The starting design is a nanobody against a YlbF family regulator from Staphylococcus aureus, and it lies across the target's helices. All structures and effects on binding here are a model's predictions, not measurements.

Target: MDTIKTYQQIEAQIHQNQTIKTKMDMLKKHQKQAVNFQNYGKQNALEQSEHTIQSIEAEINTLPIVEQFQTSQYEANQLLKMFVSTMETRLNDHNKAKHSD

Starting nanobody, numbered sequentially like the target: EVQLVESGGGLVQAGGSLRLSCAASGFDISKRVMTWYRQAPGKEREWVAAIFASGSTSYADSVKGRFTISRDNSKNTVYLQMNSLKPEDTAVYYCNVQRGFFFSGREDYWGQGTQVTVSS

Computed backbone of the complex, before any changes:
């Protein structure tokens, strides 16, 4: 429960972070450029756009708030999967499935 | 140009140890979240461990205290040390790098996987 609340708090901070918004806008701009270069067969320009895109993605991944978000996301997803698995086990105990599915 | 190549899998007795390697090319692992996942037959792929750009680590509950993720930035390689192996650890282990963060809409890069089989 605290894990889910922590995830939600960090998610809200991410959505209000101006540095992230700026980098996401730059990323989208370069992604659109890459599609144009691909459509016009500009292979050298396309490759350069892909390197720029990777650099922007790396910059985003090094932001402290993004690392906190990714950590909380992994932990929250693990907790949710454990909860669903527990519920499925209780249902299966009643019905005892005959087939692997 | 991004490539991830896992190695180090094999057959091991329960209680044994293995060390997996993930050699990366086309990007700098020190700037990215590097992750191990595993998939057992008939099951969904499950998260195992992550190492963040800062060097911080996080683990799934099922492997805490037994598995250690680490990296050597000079070799651009991520490792998974697996100790006290159990038959339920049997799976194909995959190395993963995220593109951006989860809601960016770009697909992650995955390795081809390495088989780990733990006999009882």
């Amino acid at each position: 429960m605290d894990t889910i609340k922590t995830y939600q708090q960090i998610e809200a901070q991410i959505h209000q972070n101006q540095t992230i918004k700026t980098k996401m806008d730059m990323l989208k701009k370069h992604q659109k450029q890459a599609v144009n270069f691909q459509n016009y067969g500009k292979q050298n320009a396309l490759e350069q756009s892909e390197h720029t895109i990777q650099s922007i993605e790396a910059e985003i991944n090094t932001l402290p708030i993004v690392e906190q978000f990714q950590t909380s996301q992994y932990e929250a997803n693990q907790l949710l999967k454990m909860f669903v698995s527990t519920m499925e086990t209780r249902l299966n105990d009643h019905n005892k499935a005959k087939h692997s599915d | 140009e991004v490539q991830l190549v896992e190695s180090g899998g094999g057959l091991v007795q329960a209680g044994g140890s293995l060390r997996l390697s993930c050699a990366a090319s086309g990007f700098d692992i020190s700037k990215r979240v590097m992750t191990w996942y595993r998939q057992a037959p008939g099951k969904e792929r499950e998260w195992v461990a992550a190492i963040f750009a800062s060097g911080s680590t996080s683990y799934a509950d099922s492997v805490k205290g037994r598995f250690t993720i680490s990296r050597d930035n000079s070799k651009n390689t991520v490792y998974l040390q697996m100790n006290s192996l159990k038959p339920e650890d049997t799976a194909v282990y995959y190395c993963n790098v995220q593109r951006g963060f989860f809601f960016s809409g770009r697909e992650d890069y995955w390795g081809q996987g390495t088989q780990v089989t733990v006999s009882s």

Binder residues V33, T35, W47, A50, F52 and Q98 gather around target Y74. The binder's R32, R99 and R106 form salt bridges with target E57, while F101, F102 and F103 in CDR3 reach a largely nonpolar surface that includes target I14, M24, I60 and F69.

V33D puts an acid in CDR1, where the valine rests against target Y74. The predicted consequence for binding is impairment. The model cannot place this variant reliably, probably because a charged carboxylate is costly to bury beside an aromatic ring.

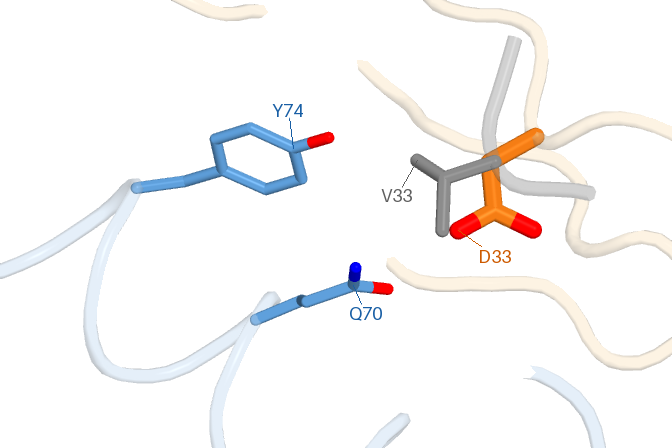
V33D near target Q70 and Y74, with the old side chain gray, the new one orange and target residues blue. These views use one predicted model apiece and draw its polar contacts as dashes; the discussion ignores those that don't recur across predictions.

R99E reverses the charge of a CDR3 arginine paired with target E57. Once it is made, the predicted interaction stays about as strong as the incumbent's. The glutamate finds no lasting partner, and binder F52 loses target T71 and Y74, while binder S58 picks up T71 and F102 picks up target I14. The salt bridge seems dispensable, perhaps because other binder arginines also serve E57.

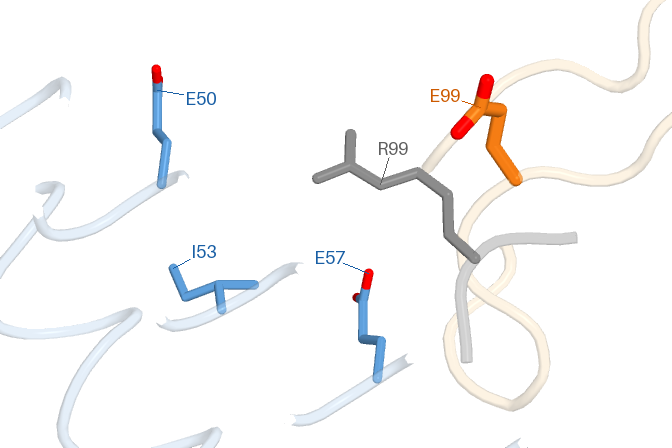
R99E near target E50, I53 and E57.

F101S removes a CDR3 ring that lies against target M24 and I60. The variant's affinity probably stays level with the incumbent's. Serine only grazes target M24, L27 and E57. New hydrogen bonds, from binder S58 to target T71 and from the W47 backbone to target Q78, may offset the lost packing.

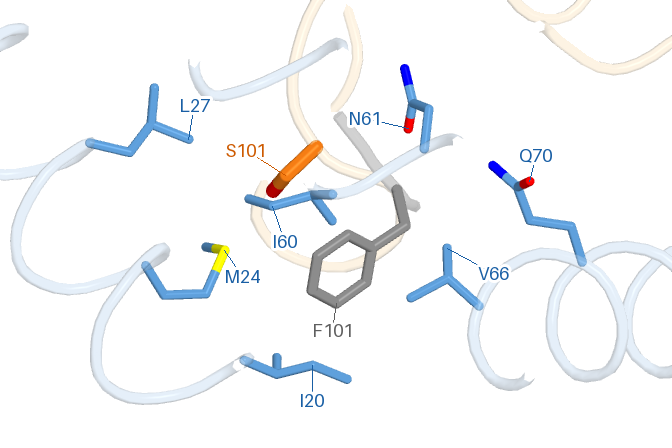
F101S among target residues including M24, L27 and I60.

D28T replaces a CDR1 aspartate that has no stable contact with the target. The predicted result is a large improvement, and this variant becomes the incumbent. Threonine has no stable contact either, but binder A53 now meets target N61, and F102 meets target M24 and takes over I14 from F103. Local contacts do not explain the gain; shedding a negative charge may help on this glutamate-rich face, or the loop may settle differently.

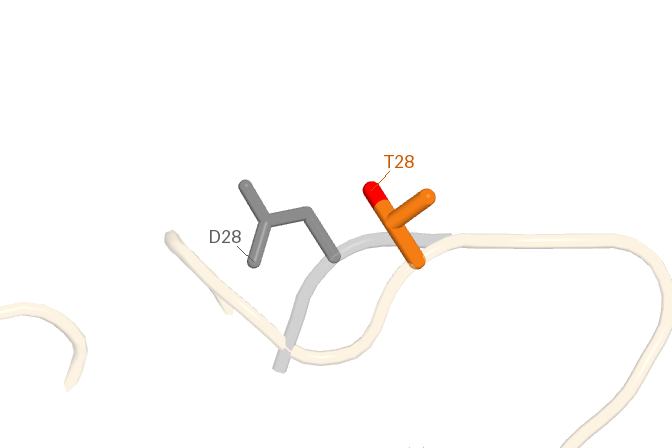
D28T, with no target residue close enough to draw.

R32Y exchanges the CDR1 arginine that bridges to target E57 for an aromatic residue. Carrying it, the binder is expected to attach more firmly, so the substitution is kept. Tyrosine lies against target Q54 and E57 and hydrogen-bonds to E57. Binder K31 also meets Q54, and the backbones of T28 and G100 bond to Q54 and E57 respectively. The ring plausibly seats the loops against this helix while preserving a polar link to the glutamate.

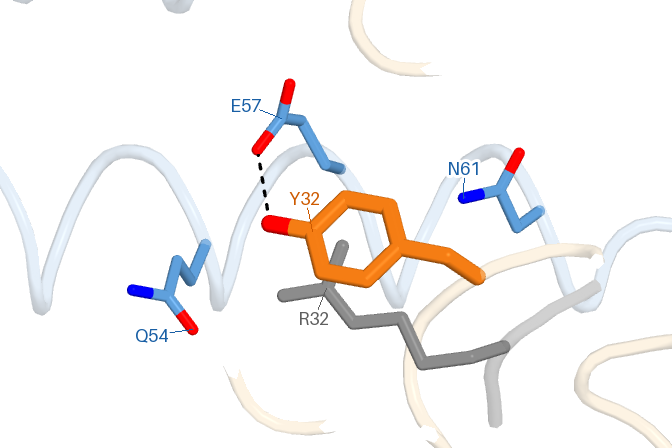
R32Y near target Q54, E57 and N61.

S104T adds a methyl group to a CDR3 serine that just brushes target M24 and K28. It likely makes the binder neither tighter nor looser. Threonine settles against M24, and binder V33 and T35 rest against target Y74, but these additions are apparently too small to matter. The incumbent stands.

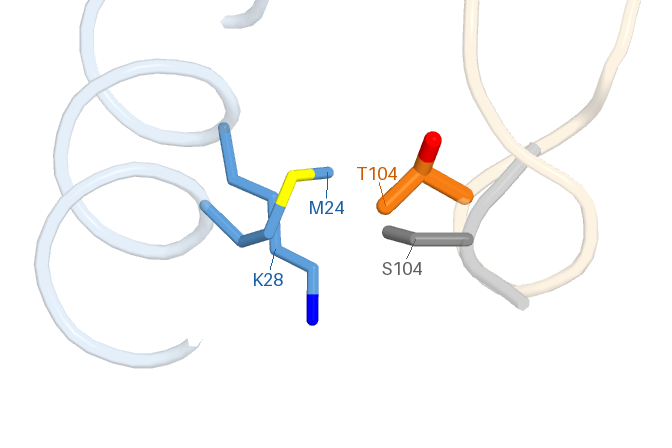
S104T near target M24 and K28.

V33Y enlarges the CDR1 valine, which in the incumbent touches target Q70. No net effect on binding is predicted. Tyrosine keeps the Q70 contact, while binder T35, A50 and F52 lose contacts with target Y74. Taken with V33D, this suggests that the position accepts bulk more readily than negative charge.

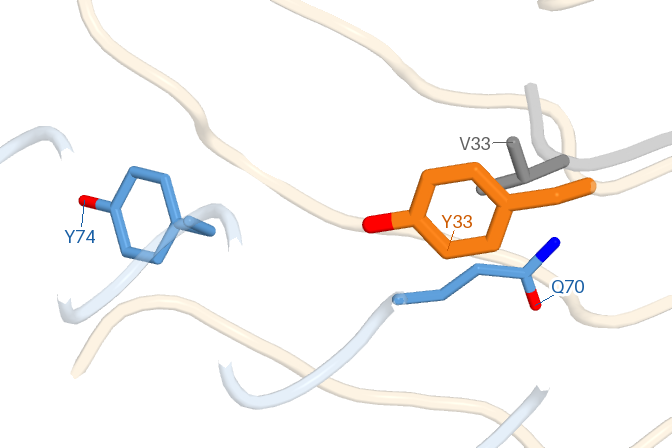
V33Y near target Q70 and Y74.

Y32D puts an acid in place of the CDR1 tyrosine that covers target Q54 and bonds to E57. With this change, the predicted interaction is severely undermined. No dependable bound arrangement emerges. Aspartate gives up the ring's surface and would face E57 with a like charge, which probably explains why it fares worse than either tyrosine or arginine.

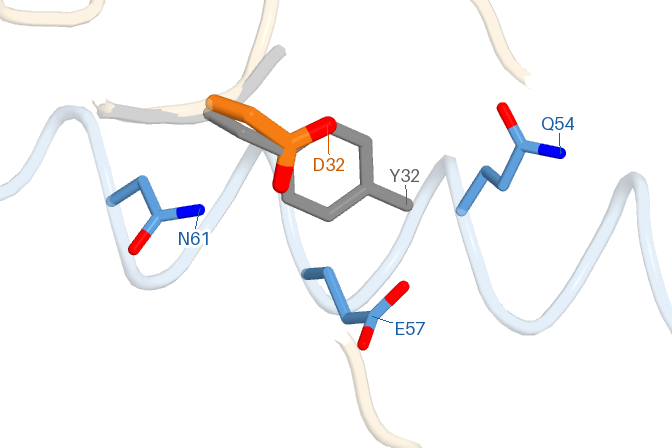
Y32D superimposed on the earlier design's pose, near target Q54, E57 and N61.

A53V enlarges a CDR2 alanine that touches target N61. Affinity probably remains about that of the incumbent, which is retained. Valine reaches target T62 as well as N61, and the backbone of binder G26 bonds to target Q54. There seems to be room here, but little reward for filling it.

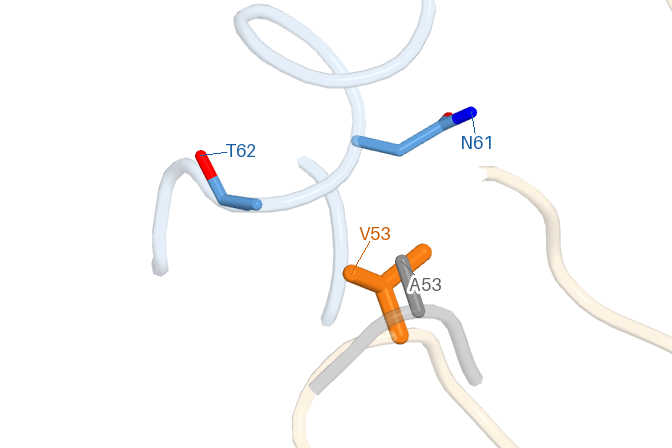
A53V near target N61 and T62.

S56R puts a long, positive side chain where a CDR2 serine hydrogen-bonds to target E67. For binding, this is a probable wash. Arginine forms a salt bridge with E67, but the cost of desolvating the charges and ordering a flexible side chain may cancel any advantage over serine.

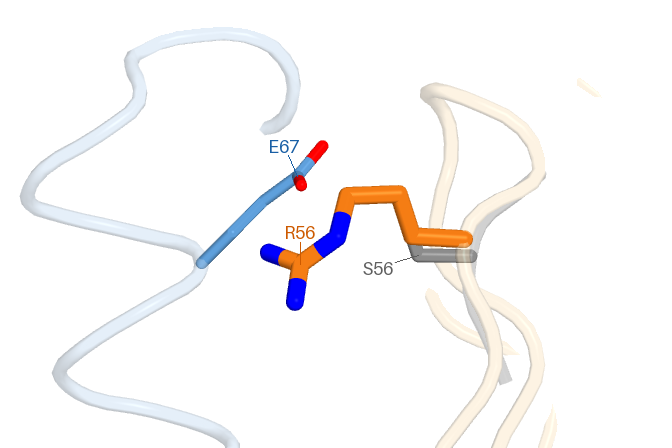
S56R near target E67.

G100K adds a side chain to the CDR3 glycine whose backbone bonds to target E57. The binder is expected to hold far less firmly as a result. The model finds no convincing placement, although lysine complements the glutamate's charge. The loop probably needs glycine's small size or backbone freedom to approach the helix.

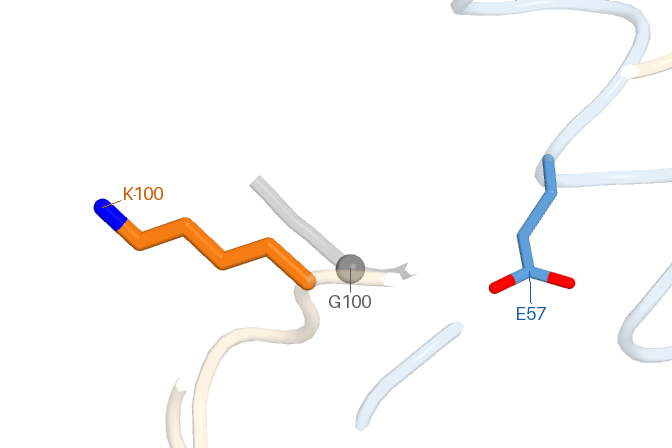
G100K superimposed on the earlier design's pose, near target E57.

T35S trims a methyl group from the CDR1 threonine that hydrogen-bonds to target Y74. This likely makes a tighter binder, and the variant takes over as incumbent. Serine sits against Y74 without that hydrogen bond, and binder V33 regains contact with the ring, while F103 loses target F69. The smaller side chain may let Y74 nestle more comfortably.

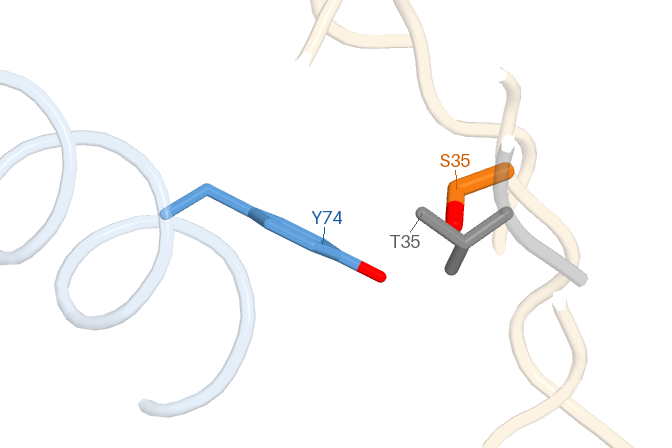
T35S near target Y74.

S58V makes a CDR2 serine, only lightly in contact with target T71, branched and nonpolar. What follows is a large predicted impairment, with no reliable docking to inspect. So faint a contact does not explain so large a loss, though valine might crowd T71 or remove a useful hydroxyl.

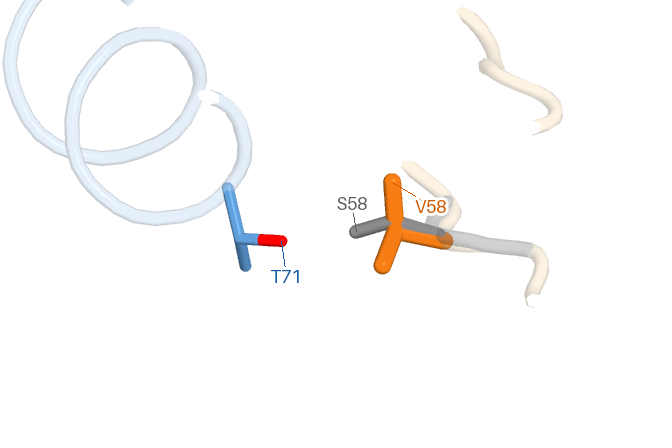
S58V superimposed on the earlier design's pose, near target T71.

S56N offers an amide in place of the CDR2 hydroxyl that bonds to target E67. After the substitution, the modelled interaction is preserved at the incumbent's level. Asparagine keeps the hydrogen bond and also leans against E67. Serine, arginine and asparagine appear interchangeable here, presumably because each can donate to the carboxylate.

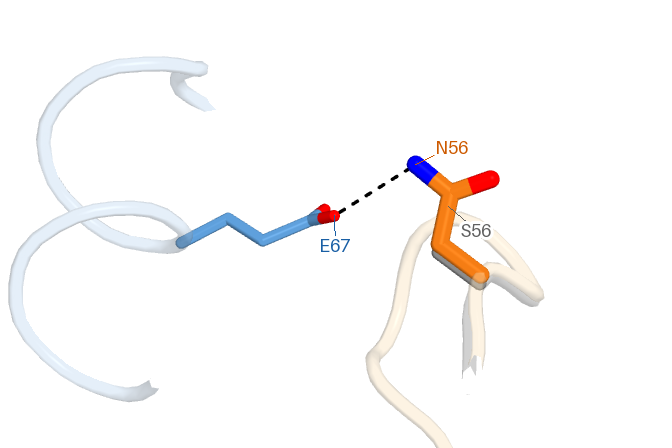
S56N near target E67.

Y32R restores the original CDR1 arginine, replacing the tyrosine that lies against and bonds to target E57. Affinity probably sinks below the incumbent's. Arginine recovers the salt bridge, touches target Q54 and bonds to its backbone, yet binder T28 and K31 both lose Q54. This supports the inference that tyrosine's value lies in how it seats CDR1.

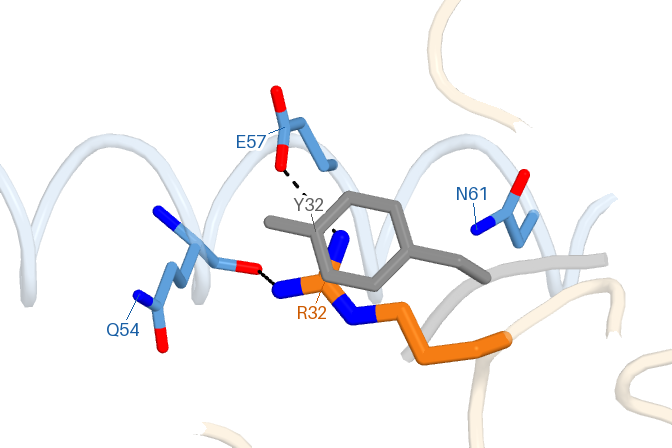
Y32R near target Q54, E57 and N61.

R106E reverses the charge of a CDR3 arginine that now hydrogen-bonds to target Q73. A severe impairment is probable, and the bound position becomes uncertain. In the starting design this arginine pairs with target E50 and E57, so an acid here may be repelled by that patch. R99E is tolerated in the starting design, however, so net charge alone is unlikely to be the explanation.

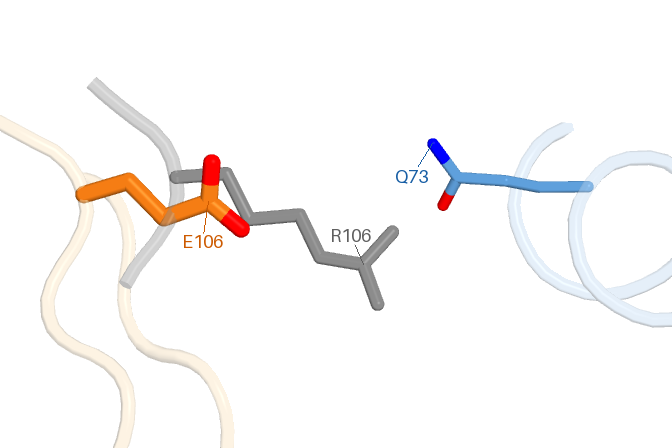
R106E superimposed on the earlier design's pose, near target Q73.

A53V is now tried in the design containing S35, where the CDR2 alanine still touches target N61. Carrying it, the binder is expected to attach with about equal firmness. Valine again adds target T62. Binder R106 loses its bond to target Q73 at no evident net cost, suggesting that this bond is not the main reason R106E suffers.

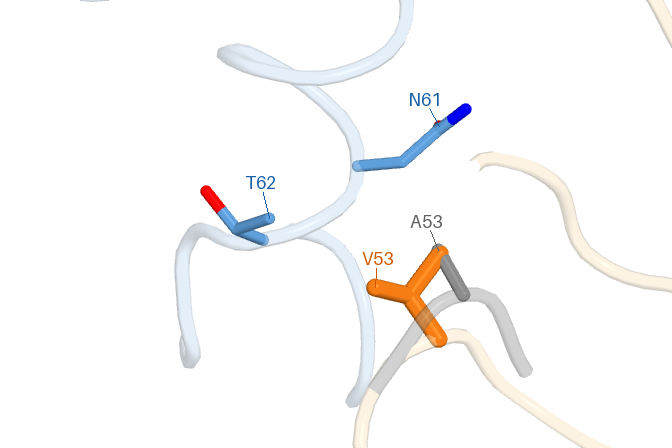
A53V in the S35 background, near target N61 and T62.

The best design carries D28T, R32Y and T35S. It is predicted to bind far better than the start, and its interface is modelled with confidence.

Final sequence: EVQLVESGGGLVQAGGSLRLSCAASGFTISKYVMSWYRQAPGKEREWVAAIFASGSTSYADSVKGRFTISRDNSKNTVYLQMNSLKPEDTAVYYCNVQRGFFFSGREDYWGQGTQVTVSS

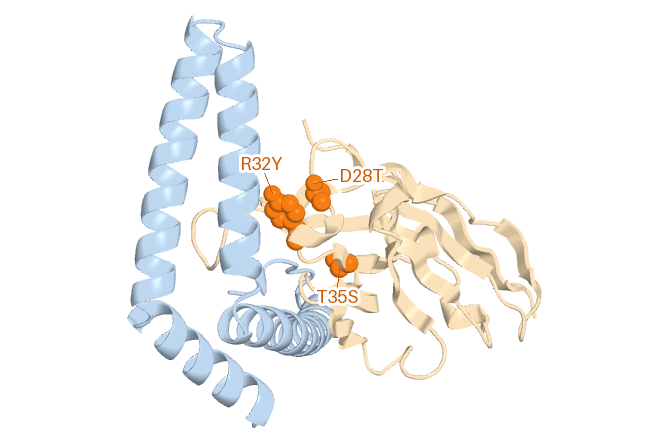
The final complex, with the target pale blue, the binder pale orange and the side chains that differ from the start shown as orange spheres.

The predictions favor a binder that cradles target Y74 and fits closely against the helix bearing Q54 and E57. Around Y74, they favor an uncharged residue at binder position 33 and a small serine at 35, alongside W47, A50, F52 and Q98, which are never varied. Along the helix, they favor tyrosine at 32, glycine at 100 and neutral threonine over aspartate at 28. Target E67 is content with any of the hydrogen-bond donors tried at binder 56. Binder F101 and F102 cover the nonpolar surface at target I14, M24, I60 and F69, although F101 is replaceable in the starting design.

The substitutions to avoid, on these predictions, are acids at binder positions 32, 33 and 106, lysine at 100 and valine at 58. Extra bulk at binder 53 or 104 brings no computed gain, and neither do salt bridges introduced at 32 or 56. Binder E44 remains close to the like-charged target E88, a possible liability that is untested.